Biochemist: The target is the archaeal large ribosomal subunit protein eL30: MSLDLNRAIQVAVRSGKVRMGFNEASRLLKLDKPKLVVLSENCPEDLRREIAYYCKLTNVPFIVYPGSSWDLGALCGRPHMVAILTIIDPGDSDILKIVEGR

The starting minibinder is: SAVRGRALEILSQILVEERATPASEAFDDPGTLEGHERLARRHIRGKPDLILSVSERKAAAAPPGTPEREAYEEAVRIVREVRAE

Backbone model:
């Protein structure tokens, strides 16, 4: 799940609508029903549990990106860490199909 | 720089592991690299001797001559700067 997932995330960031950080993810899960939440592998367990709980309540899927928050940040074209990426609109990305394809 | 960014991520992890900073603060979106540095420095000031001790231990445990060791050494430098302030 490396090259296809990496490309799918990059396309979603470039062509879609995304938000970054725990506070934005929490707000969106409560108000806007995003399409997918992506967590870095080193996302602190407390935050992961809270995000997973809200995702379950709202039927929003989440996945764990196999890289650190620094790696996910670089993938998103940011010069800083990103521990939580919330996808509101995947744009041209196949990321939702990749996640559903299990 | 990439080394500084990785060092700041390391410090955010240490701050959470040592319970010096809530995870929701340490791992929220910093907006910029400078924002991340500012946030990390603020949290280090809360327990600078503890964070320094942990950072030095982790740097000493990392294999010499590796990017991992370089990032931990940069983290130690950042904590020392904050402590000297």

Structural biologist: All structures and binding effects here are computed, not measured.

Biochemist: What do S12L and F27K do together?

Structural biologist: They are predicted to weaken binding sharply, leaving no reliable pose. In the parent, binder Ser12 only grazes target Met81, while binder Phe27 rests against target Pro44, Met81 and Ala83. A charged lysine probably suits that nonpolar patch poorly, though Leu12 may contribute.

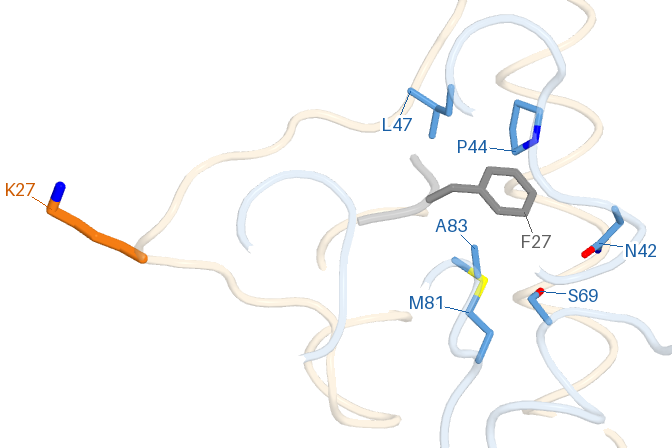
F27K overlaid on the parent's pose near target Pro44, Met81 and Ala83, with the old side chain gray, the new orange and target residues blue. Throughout, dashed lines are the polar contacts of just the one model drawn; the description keeps to bonds found in a majority of the models.

Biochemist: What about A26V, in helix 2?

Structural biologist: The predicted effect is negative. Either side chain just brushes target Met81. Hydrogen bonds are traded elsewhere and binder Asp29 gains a salt bridge to target Arg78, so the contacts offer no clear explanation.

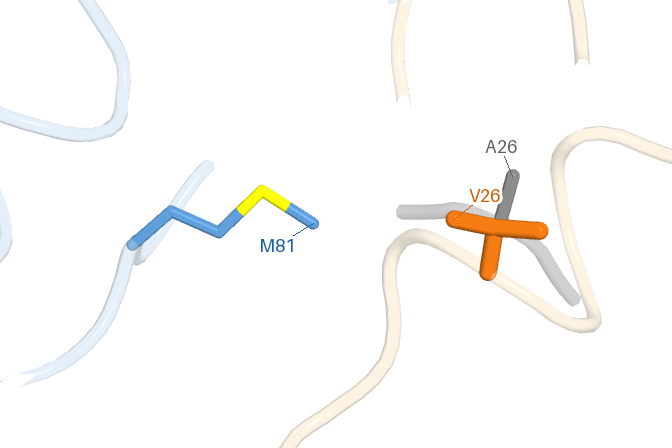
A26V beside target Met81.

Biochemist: And G5M, A23Y and F27W together?

Structural biologist: This variant is expected to be a much weaker binder, with no trustworthy placement. The parent's Gly5 skims target Trp70, and its Ala23 nestles against target Pro44 and Leu47. All three mutations add bulk, so crowding is plausible.

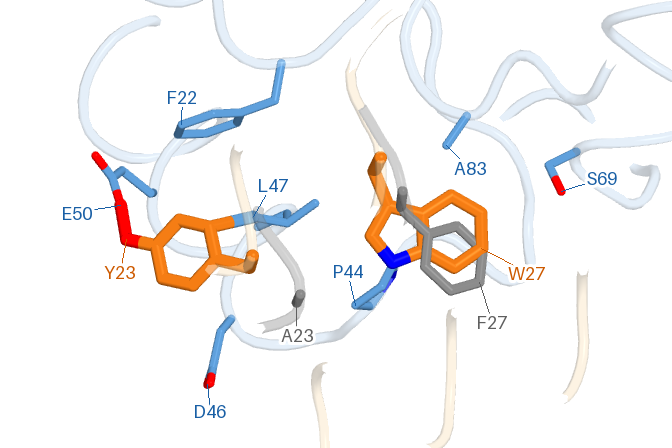
F27W and A23Y near target Phe22, Pro44 and Leu47.

Biochemist: How does F27Y fare with L33D?

Structural biologist: The pair is predicted to diminish binding greatly, and the pose becomes uncertain. Tyrosine brings a hydroxyl to the nonpolar patch, while aspartate puts charge where binder Leu33 lightly met target Pro79 and His80. Either could be costly.

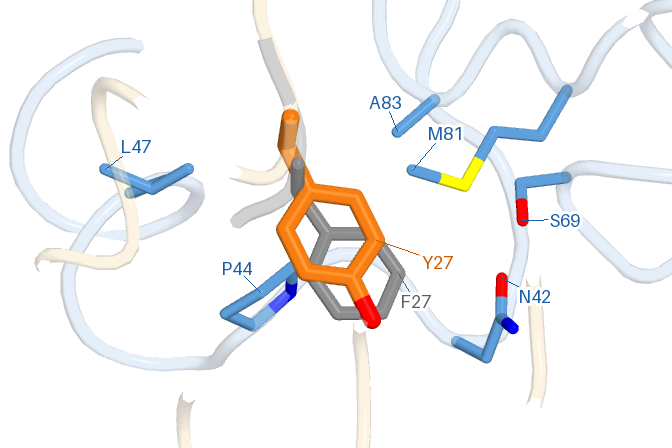
F27Y near target Pro44, Met81 and Ala83.

Biochemist: What happens with E9K and G31T?

Structural biologist: The variant is predicted to bind far more weakly and has no dependable pose. The parent's Glu9 hydrogen-bonds to target Asn42, Ser68, Ser69 and the Trp70 backbone, an acceptor role lysine cannot fill. Threonine might also disturb the backbone hydrogen bond from binder Gly31 to target His80.

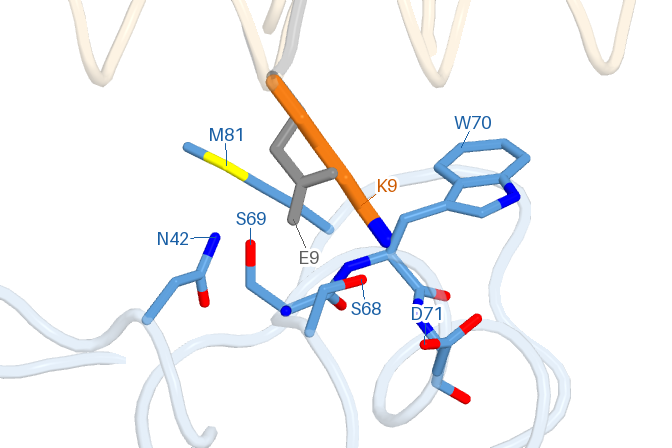
E9K overlaid on the parent's pose near target Asn42, Ser69 and Trp70.

Biochemist: And T32S with R38E?

Structural biologist: These are predicted to strengthen binding, so this variant becomes the parent. The contacts don't show why. Binder residue 32, in a loop, still only grazes target His80, residue 38 has no lasting target contact either way, and the Gly31 hydrogen bond disappears.

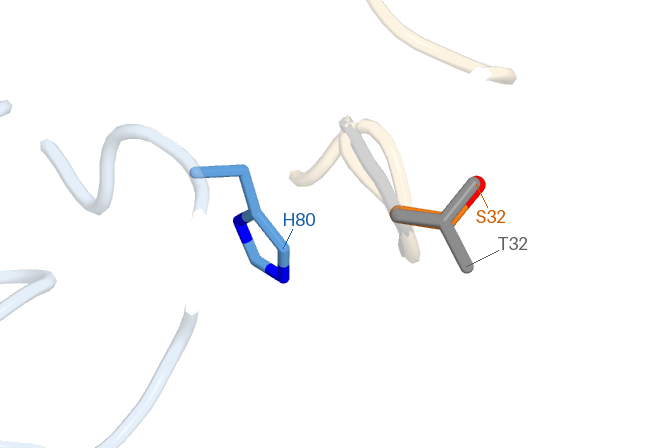
T32S beside target His80.

Biochemist: What about L33E, G35S and L39Q, all in helix 3?

Structural biologist: The predicted effect is strongly negative, with no credible pose. Of these binder positions, only 33 reached the target, and again it acquires a negative charge. The other mutations could unsettle the helix itself.

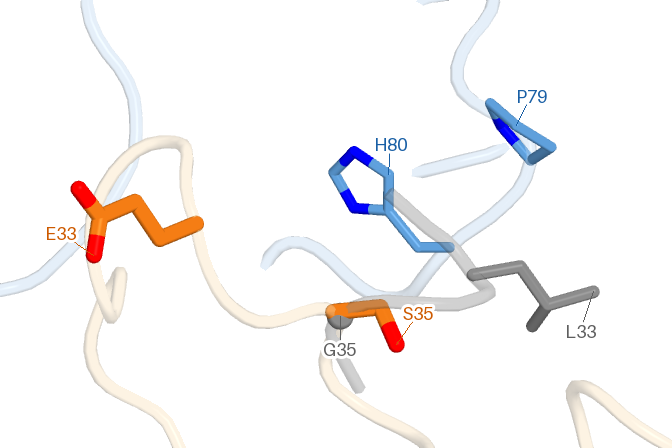
L33E and G35S overlaid on the parent's pose near target Pro79 and His80.

Biochemist: What does Q13F do alone?

Structural biologist: It is predicted to weaken binding. Binder Gln13 scarcely reached target Asn42, whereas the ring lies against both Asn42 and Pro44. However, binder Arg6 loses a salt bridge to target Asp71, Glu9 loses its bond to target Ser68, and Ala23 leaves target Pro44. Those losses may outweigh the added packing.

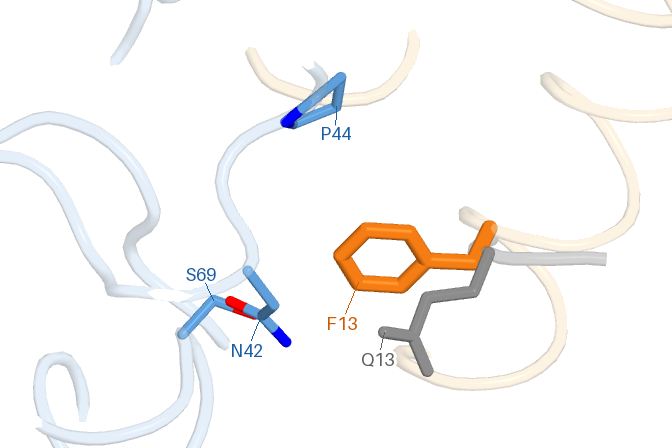
Q13F near target Asn42 and Pro44.

Biochemist: And G5A, A23T and D28Q?

Structural biologist: Together they are predicted to diminish binding severely, and the binder cannot be placed reliably. The parent's Asp28 hydrogen-bonds to the target's Phe22 backbone and to Asn23. Longer, neutral glutamine may not preserve that geometry, but the added bulk at 5 and 23 could also matter.

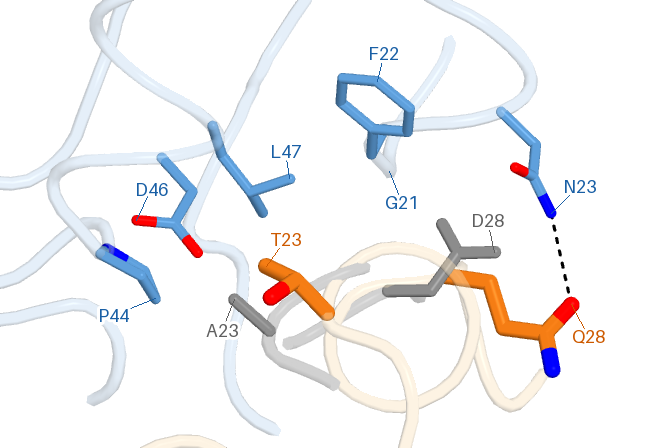
D28Q and A23T near target Phe22, Asn23, Pro44 and Leu47.

Biochemist: What if Q13F comes with G35A and H36Q?

Structural biologist: That variant is expected to be a weaker binder. Binder Phe13 again covers target Asn42 and Pro44, and Glu9 again loses target Ser68. Binder Gln36 keeps the histidine's contact with target Met81, while Ala35 makes no stable target contact.

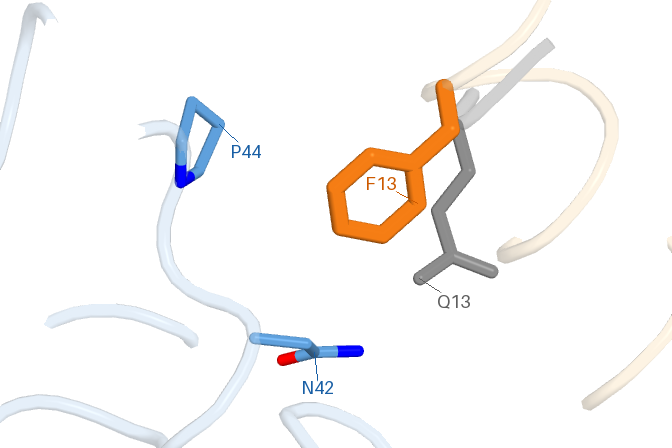
Q13F against target Asn42 and Pro44.

Biochemist: And Q13F with T21I and A23S?

Structural biologist: This combination is predicted to bind more tightly and becomes the parent. Binder Phe13 meets target Asn42 and Pro44 as before. Binder Ser23 gives up target Pro44 but stays against Leu47 and adds a hydrogen bond to Asp46, a natural partner for a hydroxyl. That bond may tip the balance, though binder Ile21 could help without steadily contacting the target.

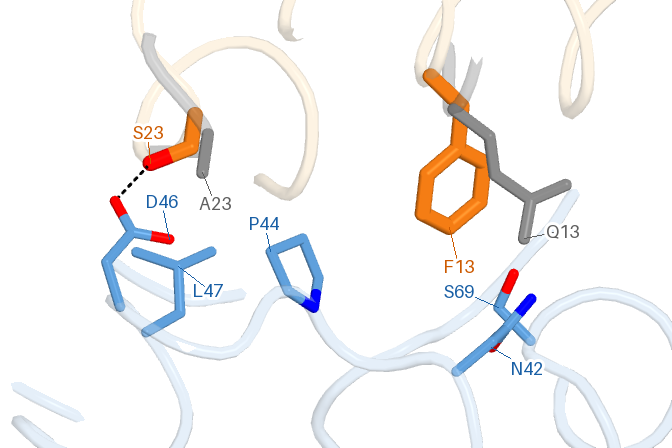
A23S and Q13F near target Asn42, Pro44, Asp46 and Leu47.

Biochemist: How about E9T and S12Q, in helix 1?

Structural biologist: They are predicted to weaken binding drastically, leaving the pose unresolved. Threonine is probably too short to reach Glu9's hydrogen-bond partners, and glutamine may crowd target Met81, which binder Ser12 now lies against.

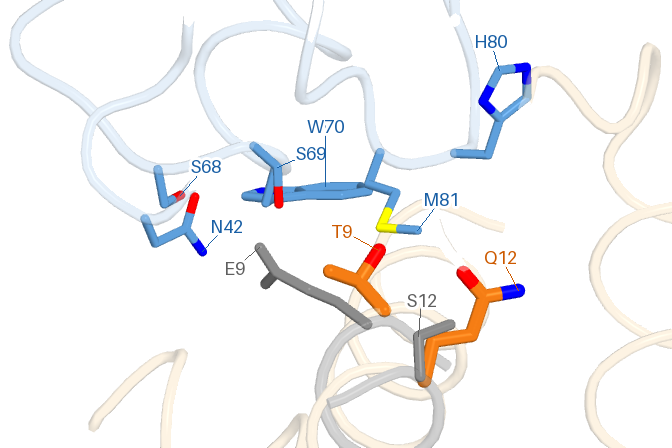
E9T and S12Q near target Asn42, Ser69, Trp70 and Met81.

Biochemist: What does F27M do?

Structural biologist: It is predicted to boost binding, and it is carried forward. Binder Met27 keeps the ring's contacts with target Pro44, Leu47, Met81 and Ala83, plus the backbone hydrogen bond to target Phe22. Binder Ser23 now reaches target Pro44 too. A flexible nonpolar chain may fit this patch more closely than a rigid ring.

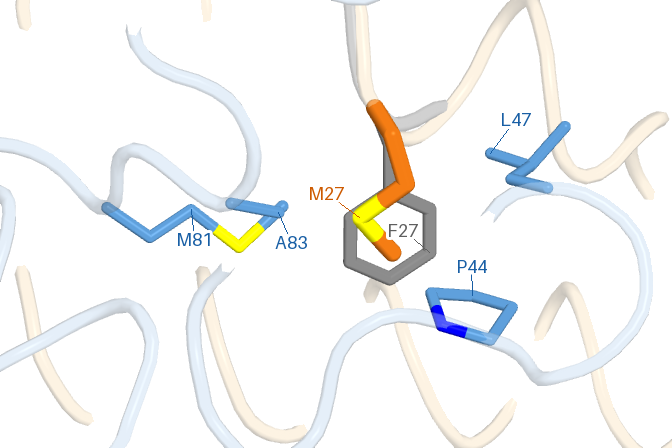
F27M among target Pro44, Leu47, Met81 and Ala83.

Biochemist: And G5H?

Structural biologist: The predicted effect is strongly negative. Like glycine, histidine only skims target Trp70 and Pro79, so the contacts don't account for it. Every replacement of binder Gly5 has fared badly, perhaps for lack of room, though only this one comes alone.

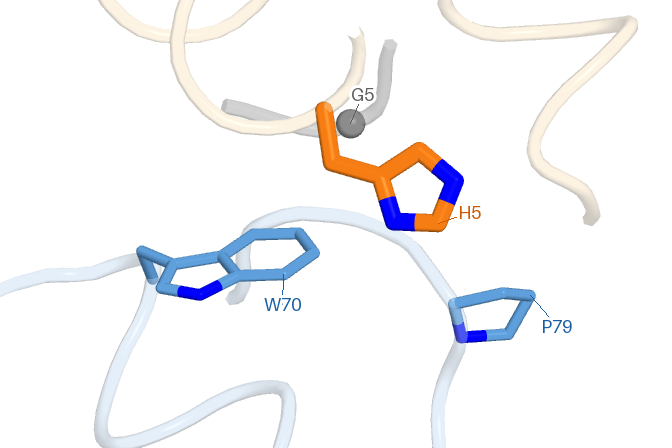
G5H near target Trp70 and Pro79.

Biochemist: What about P30Q, in the loop?

Structural biologist: The variant is predicted to bind more weakly. Binder Pro30 sits against target His80, whereas glutamine holds no steady contact. Losing proline's rigidity may also loosen the loop.

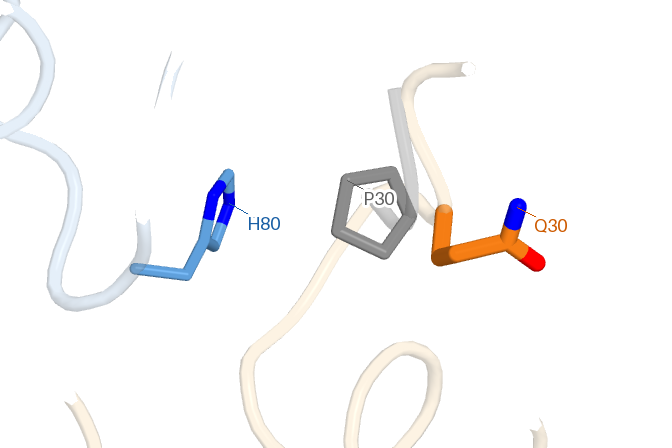
P30Q near target His80.

Biochemist: How does E9S fare?

Structural biologist: It is predicted to diminish binding. Serine still touches target Met81, but loses the hydrogen bonds to target Asn42, Ser69 and the Trp70 backbone, along with the packing against Trp70. This suggests the site needs glutamate's reach and carboxylate, consistent with the lysine and threonine variants.

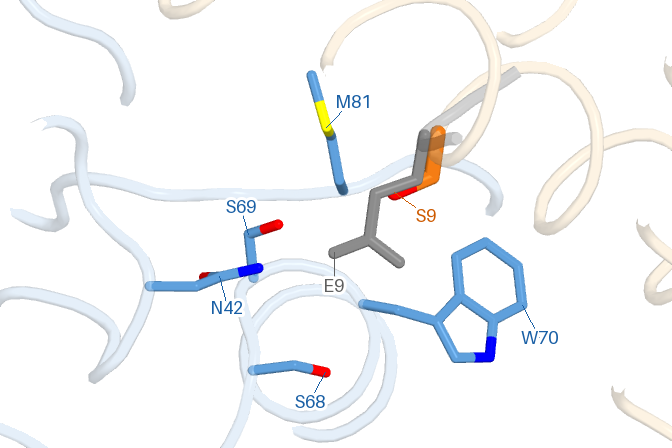
E9S near target Asn42, Ser69, Trp70 and Met81.

Biochemist: And L33D by itself?

Structural biologist: It is expected to be a far weaker binder. Aspartate contacts target Pro79 as leucine does, but a carboxylate beside that nonpolar ring probably sheds water without compensation. That fits both earlier variants with an acid here. Binder Asp28 also loses its bond to the target's Asn23 backbone.

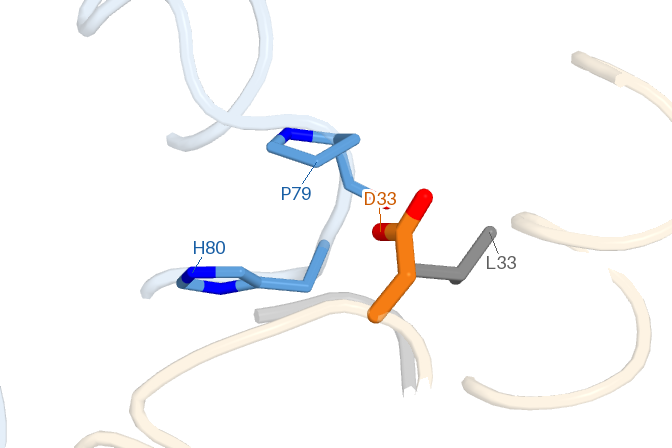
L33D near target Pro79 and His80.

Biochemist: Which design comes out best overall?

Structural biologist: The one carrying Q13F, T21I, A23S, F27M, T32S and R38E. It is predicted to bind far more tightly than the start, with a confidently modelled interface.

Its sequence is: SAVRGRALEILSFILVEERAIPSSEAMDDPGSLEGHEELARRHIRGKPDLILSVSERKAAAAPPGTPEREAYEEAVRIVREVRAE

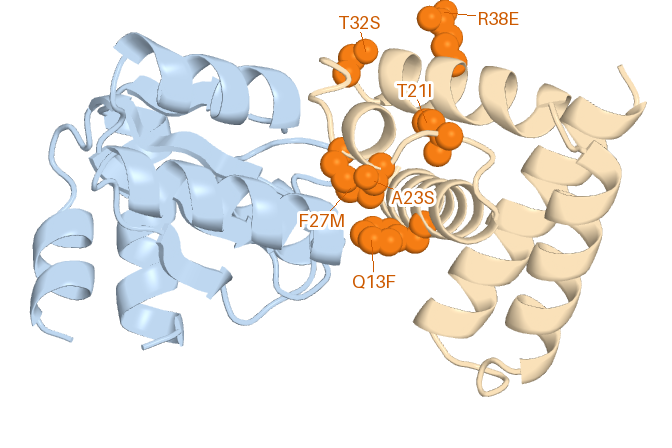
The final complex, with the target pale blue, the binder pale orange and side chains that differ from the start as orange spheres.

Biochemist: So what does this target want from a binder?

Structural biologist: The predictions favor a nonpolar side chain at binder position 27, methionine over phenylalanine, against target Pro44, Leu47, Met81 and Ala83. Around it, they favor Glu9 bonding to target Asn42, Ser69 and Trp70, Pro30 against target His80, and Leu33 against target Pro79. Binder Asp28 bonds to target Asn23 and Asp29 pairs with target Arg78, though neither is tested alone. Small, polar Ser23 appears to suit target Asp46, and Phe13 features in an improvement only alongside Ser23 and Ile21.

The predictions disfavor shortening Glu9, an acid at 33, histidine at 5 and valine at 26. Lysine at 9 and lysine, tyrosine or tryptophan at 27 also look risky, although that evidence comes only from combined mutations.